Editing a minibinder against a LysR substrate-binding domain

The surface this binder covers, on a LysR substrate-binding domain-containing protein, is an exposed strand edge and the largely hydrophobic face of a nearby helix. The 68-residue minibinder pairs its third strand with that edge and lays its own helix alongside. Nothing here is measured in a lab: structures and outcomes are all computed.

Target sequence: MTDPQDPLPEVTEGRADLAVVVRPRGRLHEGIHFVHLLDDPYRAILPTGHRLAAKRVLDLTDLAGEPWVRGDGPGPCLDAVVEGCAAAGFSPDFVVESEDYATAQGFVAAGLGISLIPAMGLTNRHPGVVVRKVRKPEPIRVIHAAVRETSLDRPALRGLLAALGDVPMRSRPRTSGLGPDARTAPA

Starting binder: PILEETGFEQPVKVVKAFDEENGGNLLDIRPADDDEGPPLMRVVFDVYIGPEDYDYFRDSLVRLYVEN

Structure prediction before any mutation:
């Protein structure tokens, strides 16, 4: 049993060779090599008929006074949301917690509050909600591959990382915006 | 699909798996002809992604990996 706020035990303990994670902030990551994979922007989730649904794009501060459904558990994903709200001048009032994004959408559809959910979490949208872009700021979870540095000697792992489009020493800015937003063409 | 130019010493396939112990979806890279032994490489997802994005991510890895 591991602490759910430690996103890397599968890699450090050797049960996995690569983990897809949001890179944790404020921690030393000794012995772990990160490769950027993609940026996954958050979207606002509102019940159908909510007054803010009249806007195509919300300022994040539009949501300051709303009750919030928490879609992310403790960890780097939730940190991205909370930090975005702090940058907009407020702390969200989380009145309901959910275990996954489908459940969070159900709570929103039932009228318990609004939520922020990353675009990759919205592939199976609840019919009782509407989805809106957010700005000022747009919260983003930045997804990385994480591997043990000692594993970088393995040709197969280096091949997998190269196939993901990055050498270990660089970012992938060209893959941002992968979610279901204004882009229509499948990649 | 069987992948041959991968950096492994043998043909491989990428297989969806489920980690019953931790309740998470996995991608395993396995020998193309071996469904029963341990995987050669294991990828875990420590963030939630939906089933269609999981399939998209798997398919993207396969395409990118094959094309390099």
């Amino acid at each position: 049993m591991t602490d759910p706020q430690d996103p890397l035990p599968e890699v450090t303990e050797g049960r996995a060779d690569l983990a897809v994670v949001v890179r944790p902030r404020g921690r030393l990551h000794e012995g772990i090599h990160f490769v950027h994979l993609l940026d996954d922007p958050y979207r606002a989730i509102l019940p159908t008929g909510h007054r803010l649904a009249a806007k195509r794009v919300l300022d994040l501060t539009d949501l300051a006074g709303e009750p919030w459904v928490r879609g992310d558990g403790p960890g780097p994903c939730l940190d991205a949301v909370v930090e975005g709200c702090a940058a907009a001048g407020f702390s969200p009032d989380f009145v309901v917690e959910s275990e996954d994004y489908a459940t969070a959408q159900g709570f929103v559809a039932a009228g318990l509050g609004i939520s922020l959910i990353p675009a990759m979490g919205l592939t199976n949208r609840h019919p009782g909600v509407v989805v809106r872009k957010v700005r000022k700021p747009e919260p983003i979870r930045v997804i990385h591959a994480a591997v043990r540095e000692t594993s970088l000697d393995r040709p197969a792992l280096r091949g997998l990382l190269a196939a993901l489009g990055d050498v270990p020493m660089r970012s992938r800015p060209r893959t941002s915006g992968l979610g279901p937003d204004a882009r229509t063409a499948p990649a | 699909p069987i992948l041959e130019e991968t950096g492994f010493e043998q043909p491989v396939k990428v297989v969806k798996a489920f980690d019953e112990e931790n309740g998470g979806n996995l991608l395993d890279i396995r020998p193309a002809d071996d469904d029963e032994g341990p995987p050669l490489m294991r990828v875990v997802f420590d963030v939630y992604i939906g089933p269609e994005d999981y399939d998209y991510f798997r398919d993207s890895l396969v395409r990118l990996y094959v094309e390099n």

Each variant is built on and compared with the template, meaning the best design so far.

1. Our model suggests that asparagine 68 to tryptophan has little effect on recognition of the target. Neither residue makes a lasting contact from the binder's C-terminus. The binder shifts, giving up contacts with target Arg154 and Leu160 at no evident cost. The template stays.

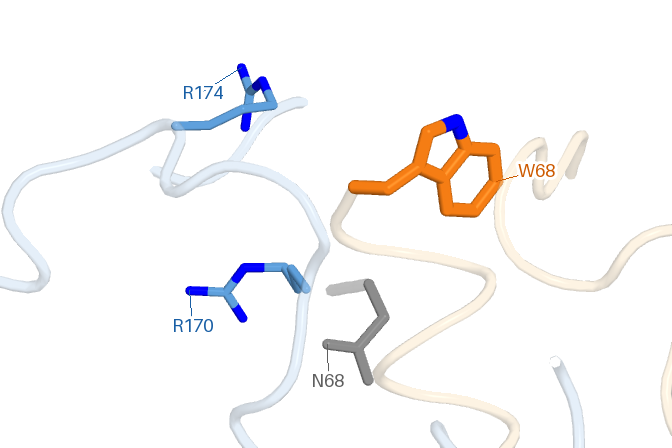
Asparagine 68 to tryptophan near target Arg170 and Arg174, with the old side chain gray, the new one orange and target residues blue. Throughout, dashed lines are the polar contacts of just the one model drawn; the text goes by what most predictions agree on, which may be fewer bonds.

2. The model says asparagine 68 to tyrosine weakens the interface. Binder Asn68 has no steady contact to lose, and the variant cannot be placed reliably, so the contacts offer no explanation.

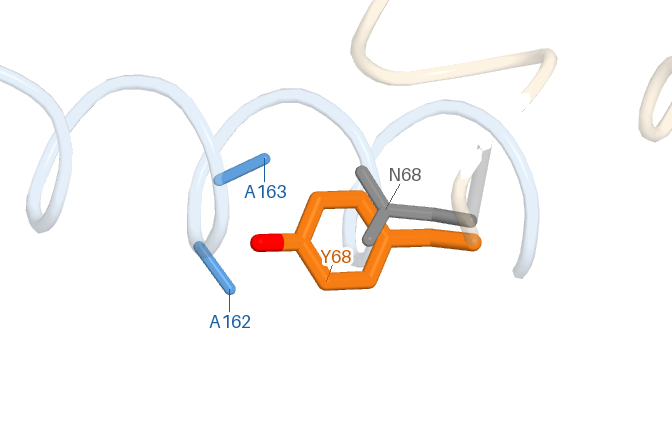
Asparagine 68 to tyrosine, with target Ala162 and Ala163.

3. The thing to know about arginine 42 to tyrosine plus leucine 64 to valine is that the pair greatly weakens the predicted interaction. In the template, binder Arg42 pairs its backbone with target Asp17 and Leu18, while binder Leu64 rests against target Ala163 and Leu164. The variant's placement is uncertain, and either edit could be responsible.

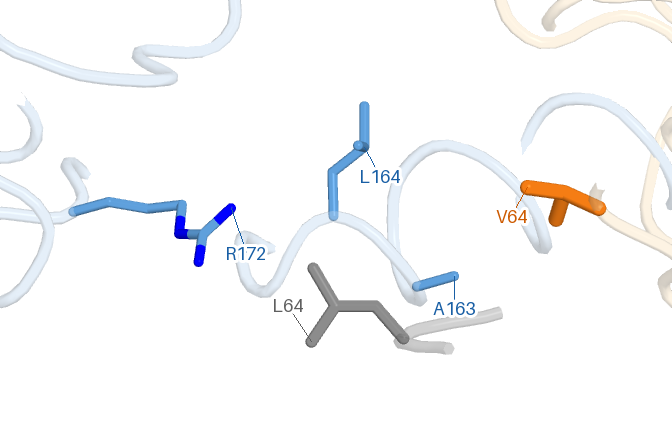
Leucine 64 to valine, overlaid on the template pose, with target Ala163, Leu164 and Arg172.

4. Here it is glycine 7 to phenylalanine with arginine 42 to glutamate being evaluated, and the result is a far looser predicted binder. Binder Gly7, in a loop, only grazes target Ala156. Glutamate might be repelled by target Asp17, or the loop might need glycine's flexibility, but there is no dependable structure to judge from.

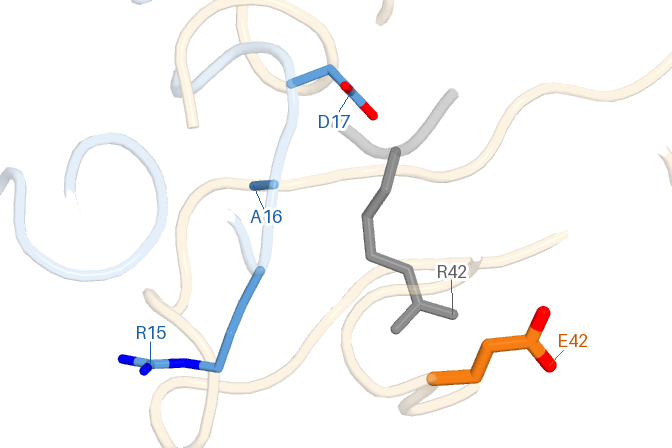
Arginine 42 to glutamate, overlaid on the template pose, with target Arg15, Ala16 and Asp17.

5. For predicted binding, methionine 41 to glutamine with leucine 64 to isoleucine is severely detrimental. Binder Met41 reaches from the pairing strand to target Asp17, Ala156 and Leu157, and the variant finds no convincing position. A polar amide may suit that partly greasy spot poorly, though the beta-branched isoleucine in the helix could also matter.

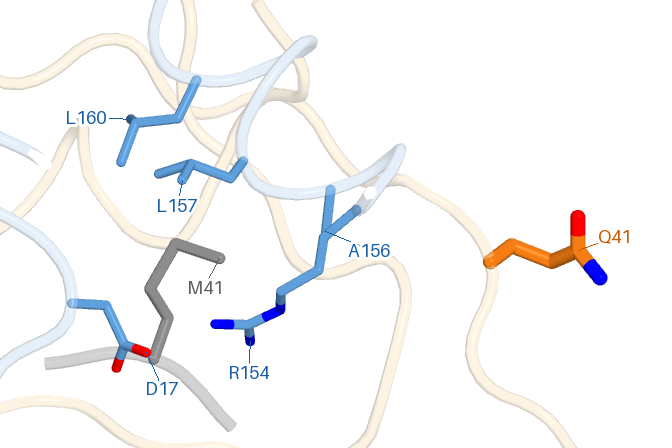
Methionine 41 to glutamine, overlaid on the template pose, with target Asp17, Ala156 and Leu157.

6. Arginine 63 to valine, in the binder's helix: predicted binding weakens sharply. Arg63 has no consistent target partner in this template, and the variant's docking is unresolved. Contacts do not explain the loss, although valine's low helix propensity might.

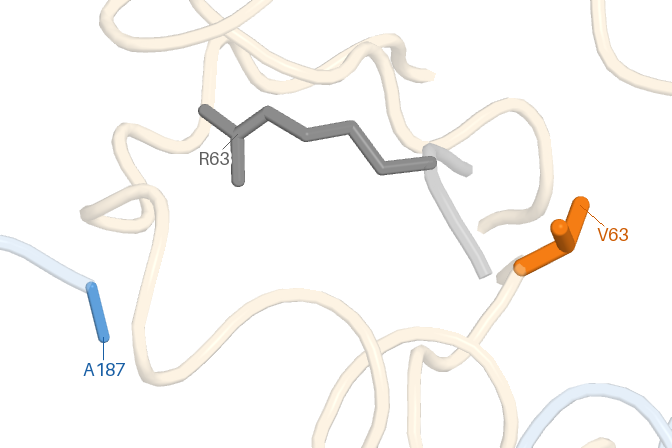
Arginine 63 to valine, overlaid on the template pose, with target Ala187.

7. Our model suggests that leucine 64 to arginine greatly enhances recognition of the target. Leucine touches target Ala163 and Leu164, whereas arginine keeps only Ala163, and the binder shifts. Binder Val43 now meets target Leu160, binder Val47 meets target Gln5, and binder Asp46 hydrogen-bonds to the backbone of target Val22, while a bond to target Arg154 goes. The gain plausibly comes from this reseating. This variant becomes the template.

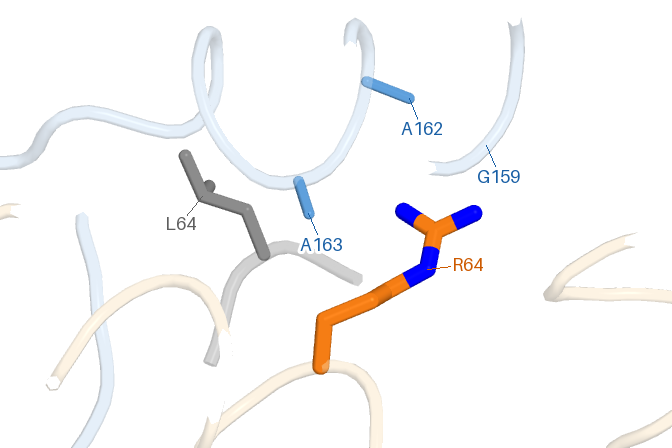
Leucine 64 to arginine, with the old binder overlaid on the new pose, beside target Gly159, Ala162 and Ala163.

8. The model says asparagine 22 to phenylalanine with arginine 64 to proline badly weakens the interface. Binder Asn22 just brushes target Glu10, binder Arg64 sits against target Ala163, and the variant has no trustworthy placement. Proline could disrupt the helix, but its effect is not isolated.

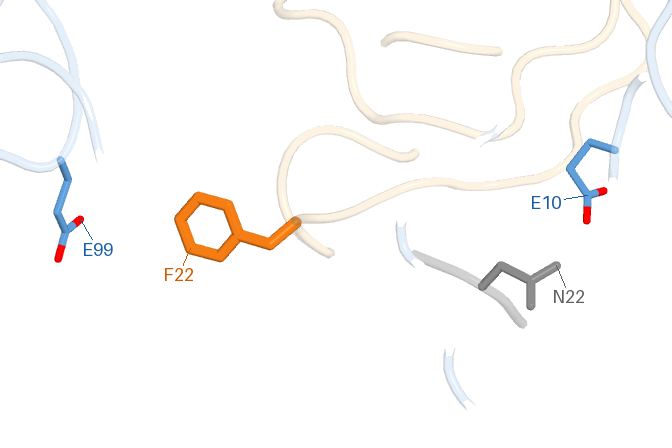
Asparagine 22 to phenylalanine, overlaid on the template pose, with target Glu10 and Glu99.

9. The thing to know about phenylalanine 57 to isoleucine is that it greatly weakens the computed interaction. From the binder's helix, the ring reaches target Val20, Leu37, Leu38, Met120, Ile143 and Leu164. Isoleucine only skims Met120 and Leu164. Hydrophobicity alone seems insufficient, and this pocket probably needs the ring's size and shape.

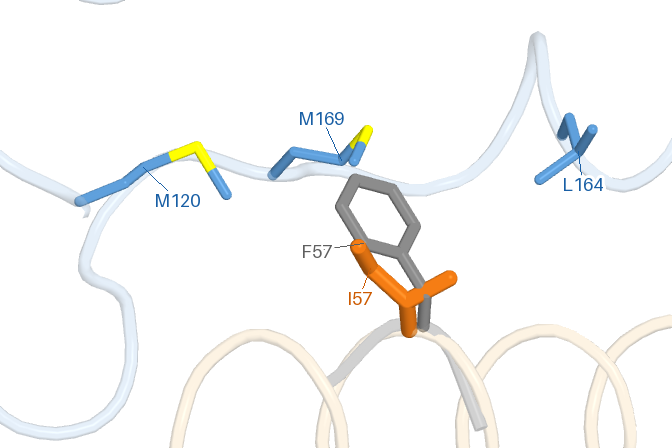
Phenylalanine 57 to isoleucine, with the old binder overlaid on the new pose, beside target Met120, Leu164 and Met169.

10. Here it is arginine 63 to glutamate being evaluated, and the variant is predicted to bind about as tightly as the template. A hydrogen bond that arginine now makes to the backbone of target Asp166 gives way to a salt bridge with target Arg170. Long, helix-friendly residues of either charge seem acceptable. The template keeps arginine.

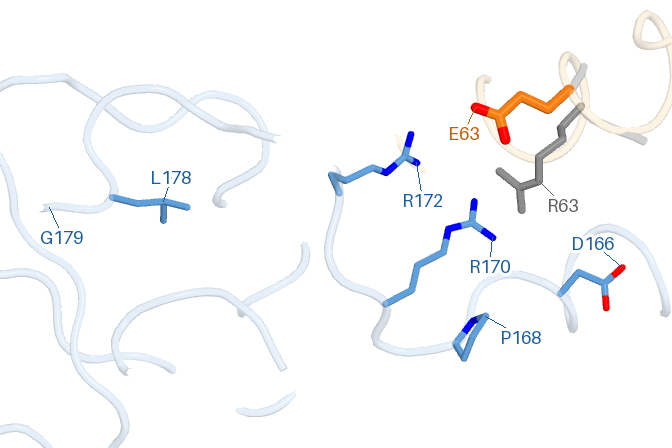
Arginine 63 to glutamate, with target Asp166, Pro168 and Arg170.

11. For modelled binding, aspartate 46 to tryptophan is strongly detrimental. Just past the binder's pairing strand, tryptophan keeps the backbone pairing with target Val20 and touches target Thr2, Pro7 and Glu10, but loses the hydrogen bond to target Val22. The binder moves, and its Tyr48 leaves target Val22 and Gly75 for Tyr101. The new packing apparently cannot replace a small polar anchor.

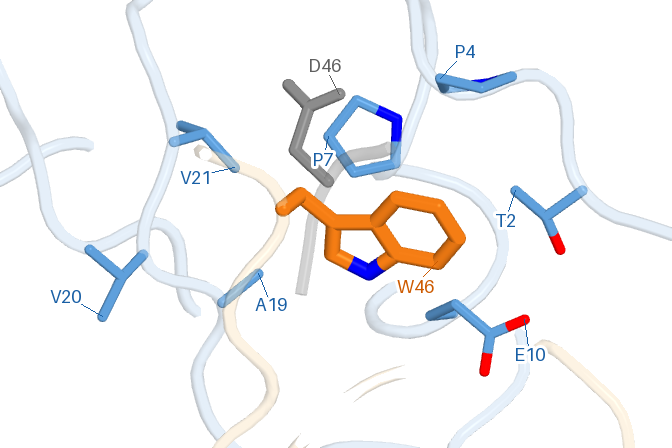
Aspartate 46 to tryptophan, with target Thr2, Pro7, Glu10 and Val20.

12. Arginine 64 to lysine, in the binder's helix: expected binding is far weaker. Lysine still touches target Ala163 and adds a hydrogen bond to the backbone of target Asp166. However, binder Val43 loses target Leu160 and binder Tyr48 loses target Val22. Positive charge is evidently not enough, and arginine may help seat the wider interface.

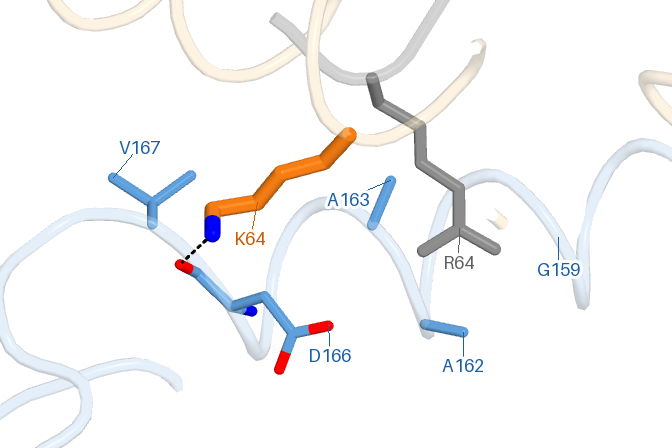
Arginine 64 to lysine, with target Ala163 and Asp166.

13. Our model suggests that glycine 24 to phenylalanine with valine 47 to threonine enhances recognition of the target. Where glycine makes no stable contact from the binder's second strand, the ring lies against target Gln5, Asp6, Pro7 and Glu10. Binder Val47 rests on target Gln5, while threonine only grazes it and Pro4. The ring is the likelier contributor, but the edits are not separated. Both enter the template.

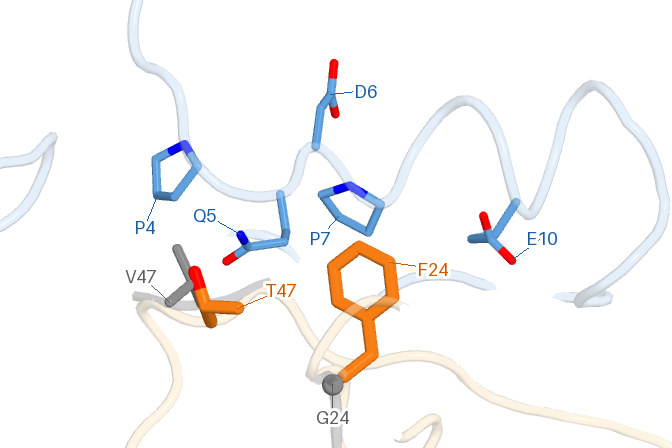
Glycine 24 to phenylalanine and valine 47 to threonine, with target Pro4, Gln5, Asp6, Pro7 and Glu10.

14. The model says tyrosine 48 to arginine leaves the interface about as strong. In this binder loop, tyrosine lies against target Val22, Gly75 and Pro76. Arginine keeps Pro76 and forms a salt bridge with target Asp3, perhaps offsetting the lost packing. The template keeps tyrosine.

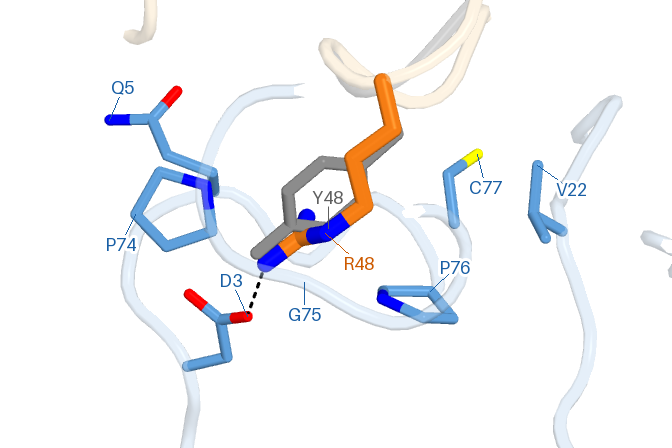
Tyrosine 48 to arginine, with target Asp3, Val22, Gly75 and Pro76.

15. The thing to know about aspartate 53 to alanine is that it strengthens the predicted interaction. On the binder's helix, aspartate forms a salt bridge with target Arg141 but sits near the like charge of target Asp40. Alanine drops both and still touches target Met120. Among other rearrangements, binder Ile49 gains a backbone hydrogen bond to target Arg141. Relief from repulsion, perhaps with a steadier helix, may outweigh the lost bridge. This becomes the template.

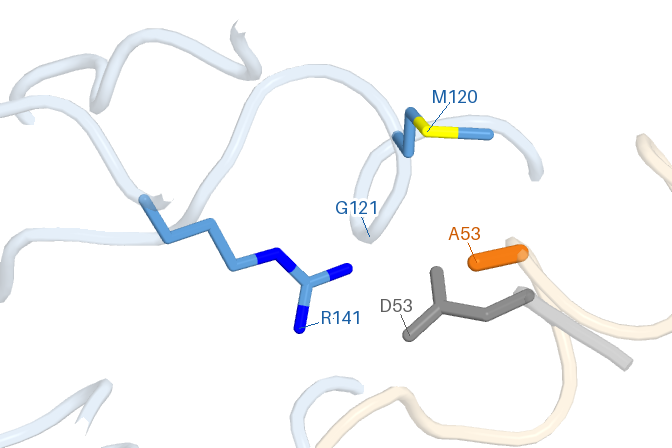
Aspartate 53 to alanine, with target Met120, Gly121 and Arg141.

16. Here it is phenylalanine 24 to tyrosine with isoleucine 49 to valine being evaluated, and predicted binding is about as tight as the template's. Tyrosine still covers target Pro7 and Glu10 and hydrogen-bonds to the backbone of target Pro4 and Asp6. Valine trades target Val22 and Ile143 for Val20 and Val21, keeping the backbone bond to Arg141. The edits may each be neutral or may cancel, and neither is kept.

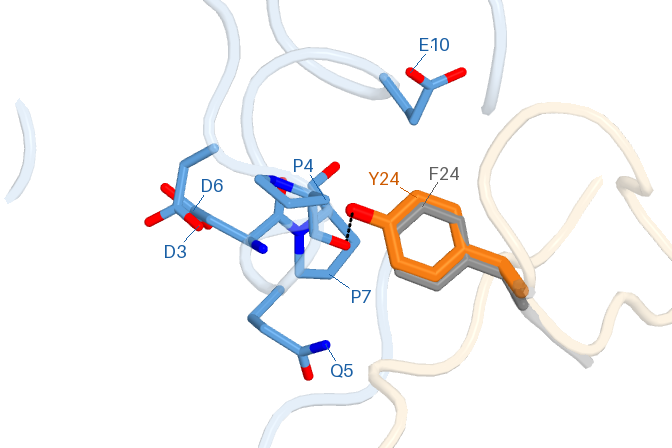
Phenylalanine 24 to tyrosine, with target Pro4, Asp6, Pro7 and Glu10.

The best design overall is variant 15, predicted to bind far better than the start. It carries glycine 24 to phenylalanine, valine 47 to threonine, aspartate 53 to alanine and leucine 64 to arginine.

Final binder: PILEETGFEQPVKVVKAFDEENGFNLLDIRPADDDEGPPLMRVVFDTYIGPEAYDYFRDSLVRRYVEN

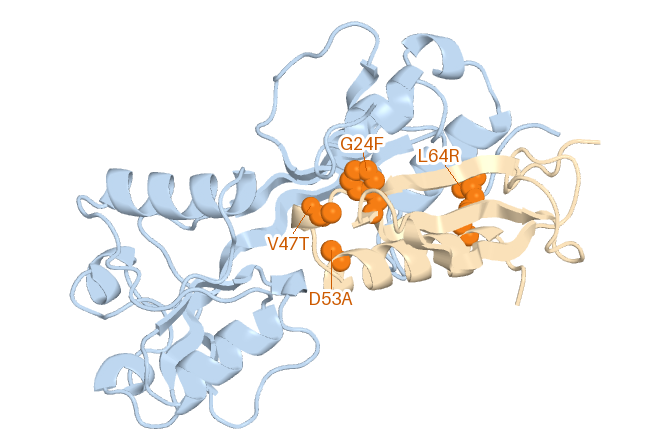
The whole final complex, with the target pale blue, the binder pale orange and side chains that differ from the start as orange spheres.

The predictions favor a binder whose Arg42, Val44 and Asp46 pair backbones with the target edge from Asp17 to Val20, while binder Met41, Val43 and Leu61 give the target helix hydrophobic cover. On the binder, they favor a large aromatic at 57, a small hydrogen-bond acceptor at 46, a small neutral residue at 53 and specifically arginine at 64. An aromatic at 24 also looks useful, though it is tested only alongside threonine 47. There is more freedom at 48, which takes tyrosine or arginine, and at 63, which takes arginine or glutamate. The predictions argue against shrinking 57, bulk at 46, valine at 63, lysine at 64 and a negative charge beside target Asp40.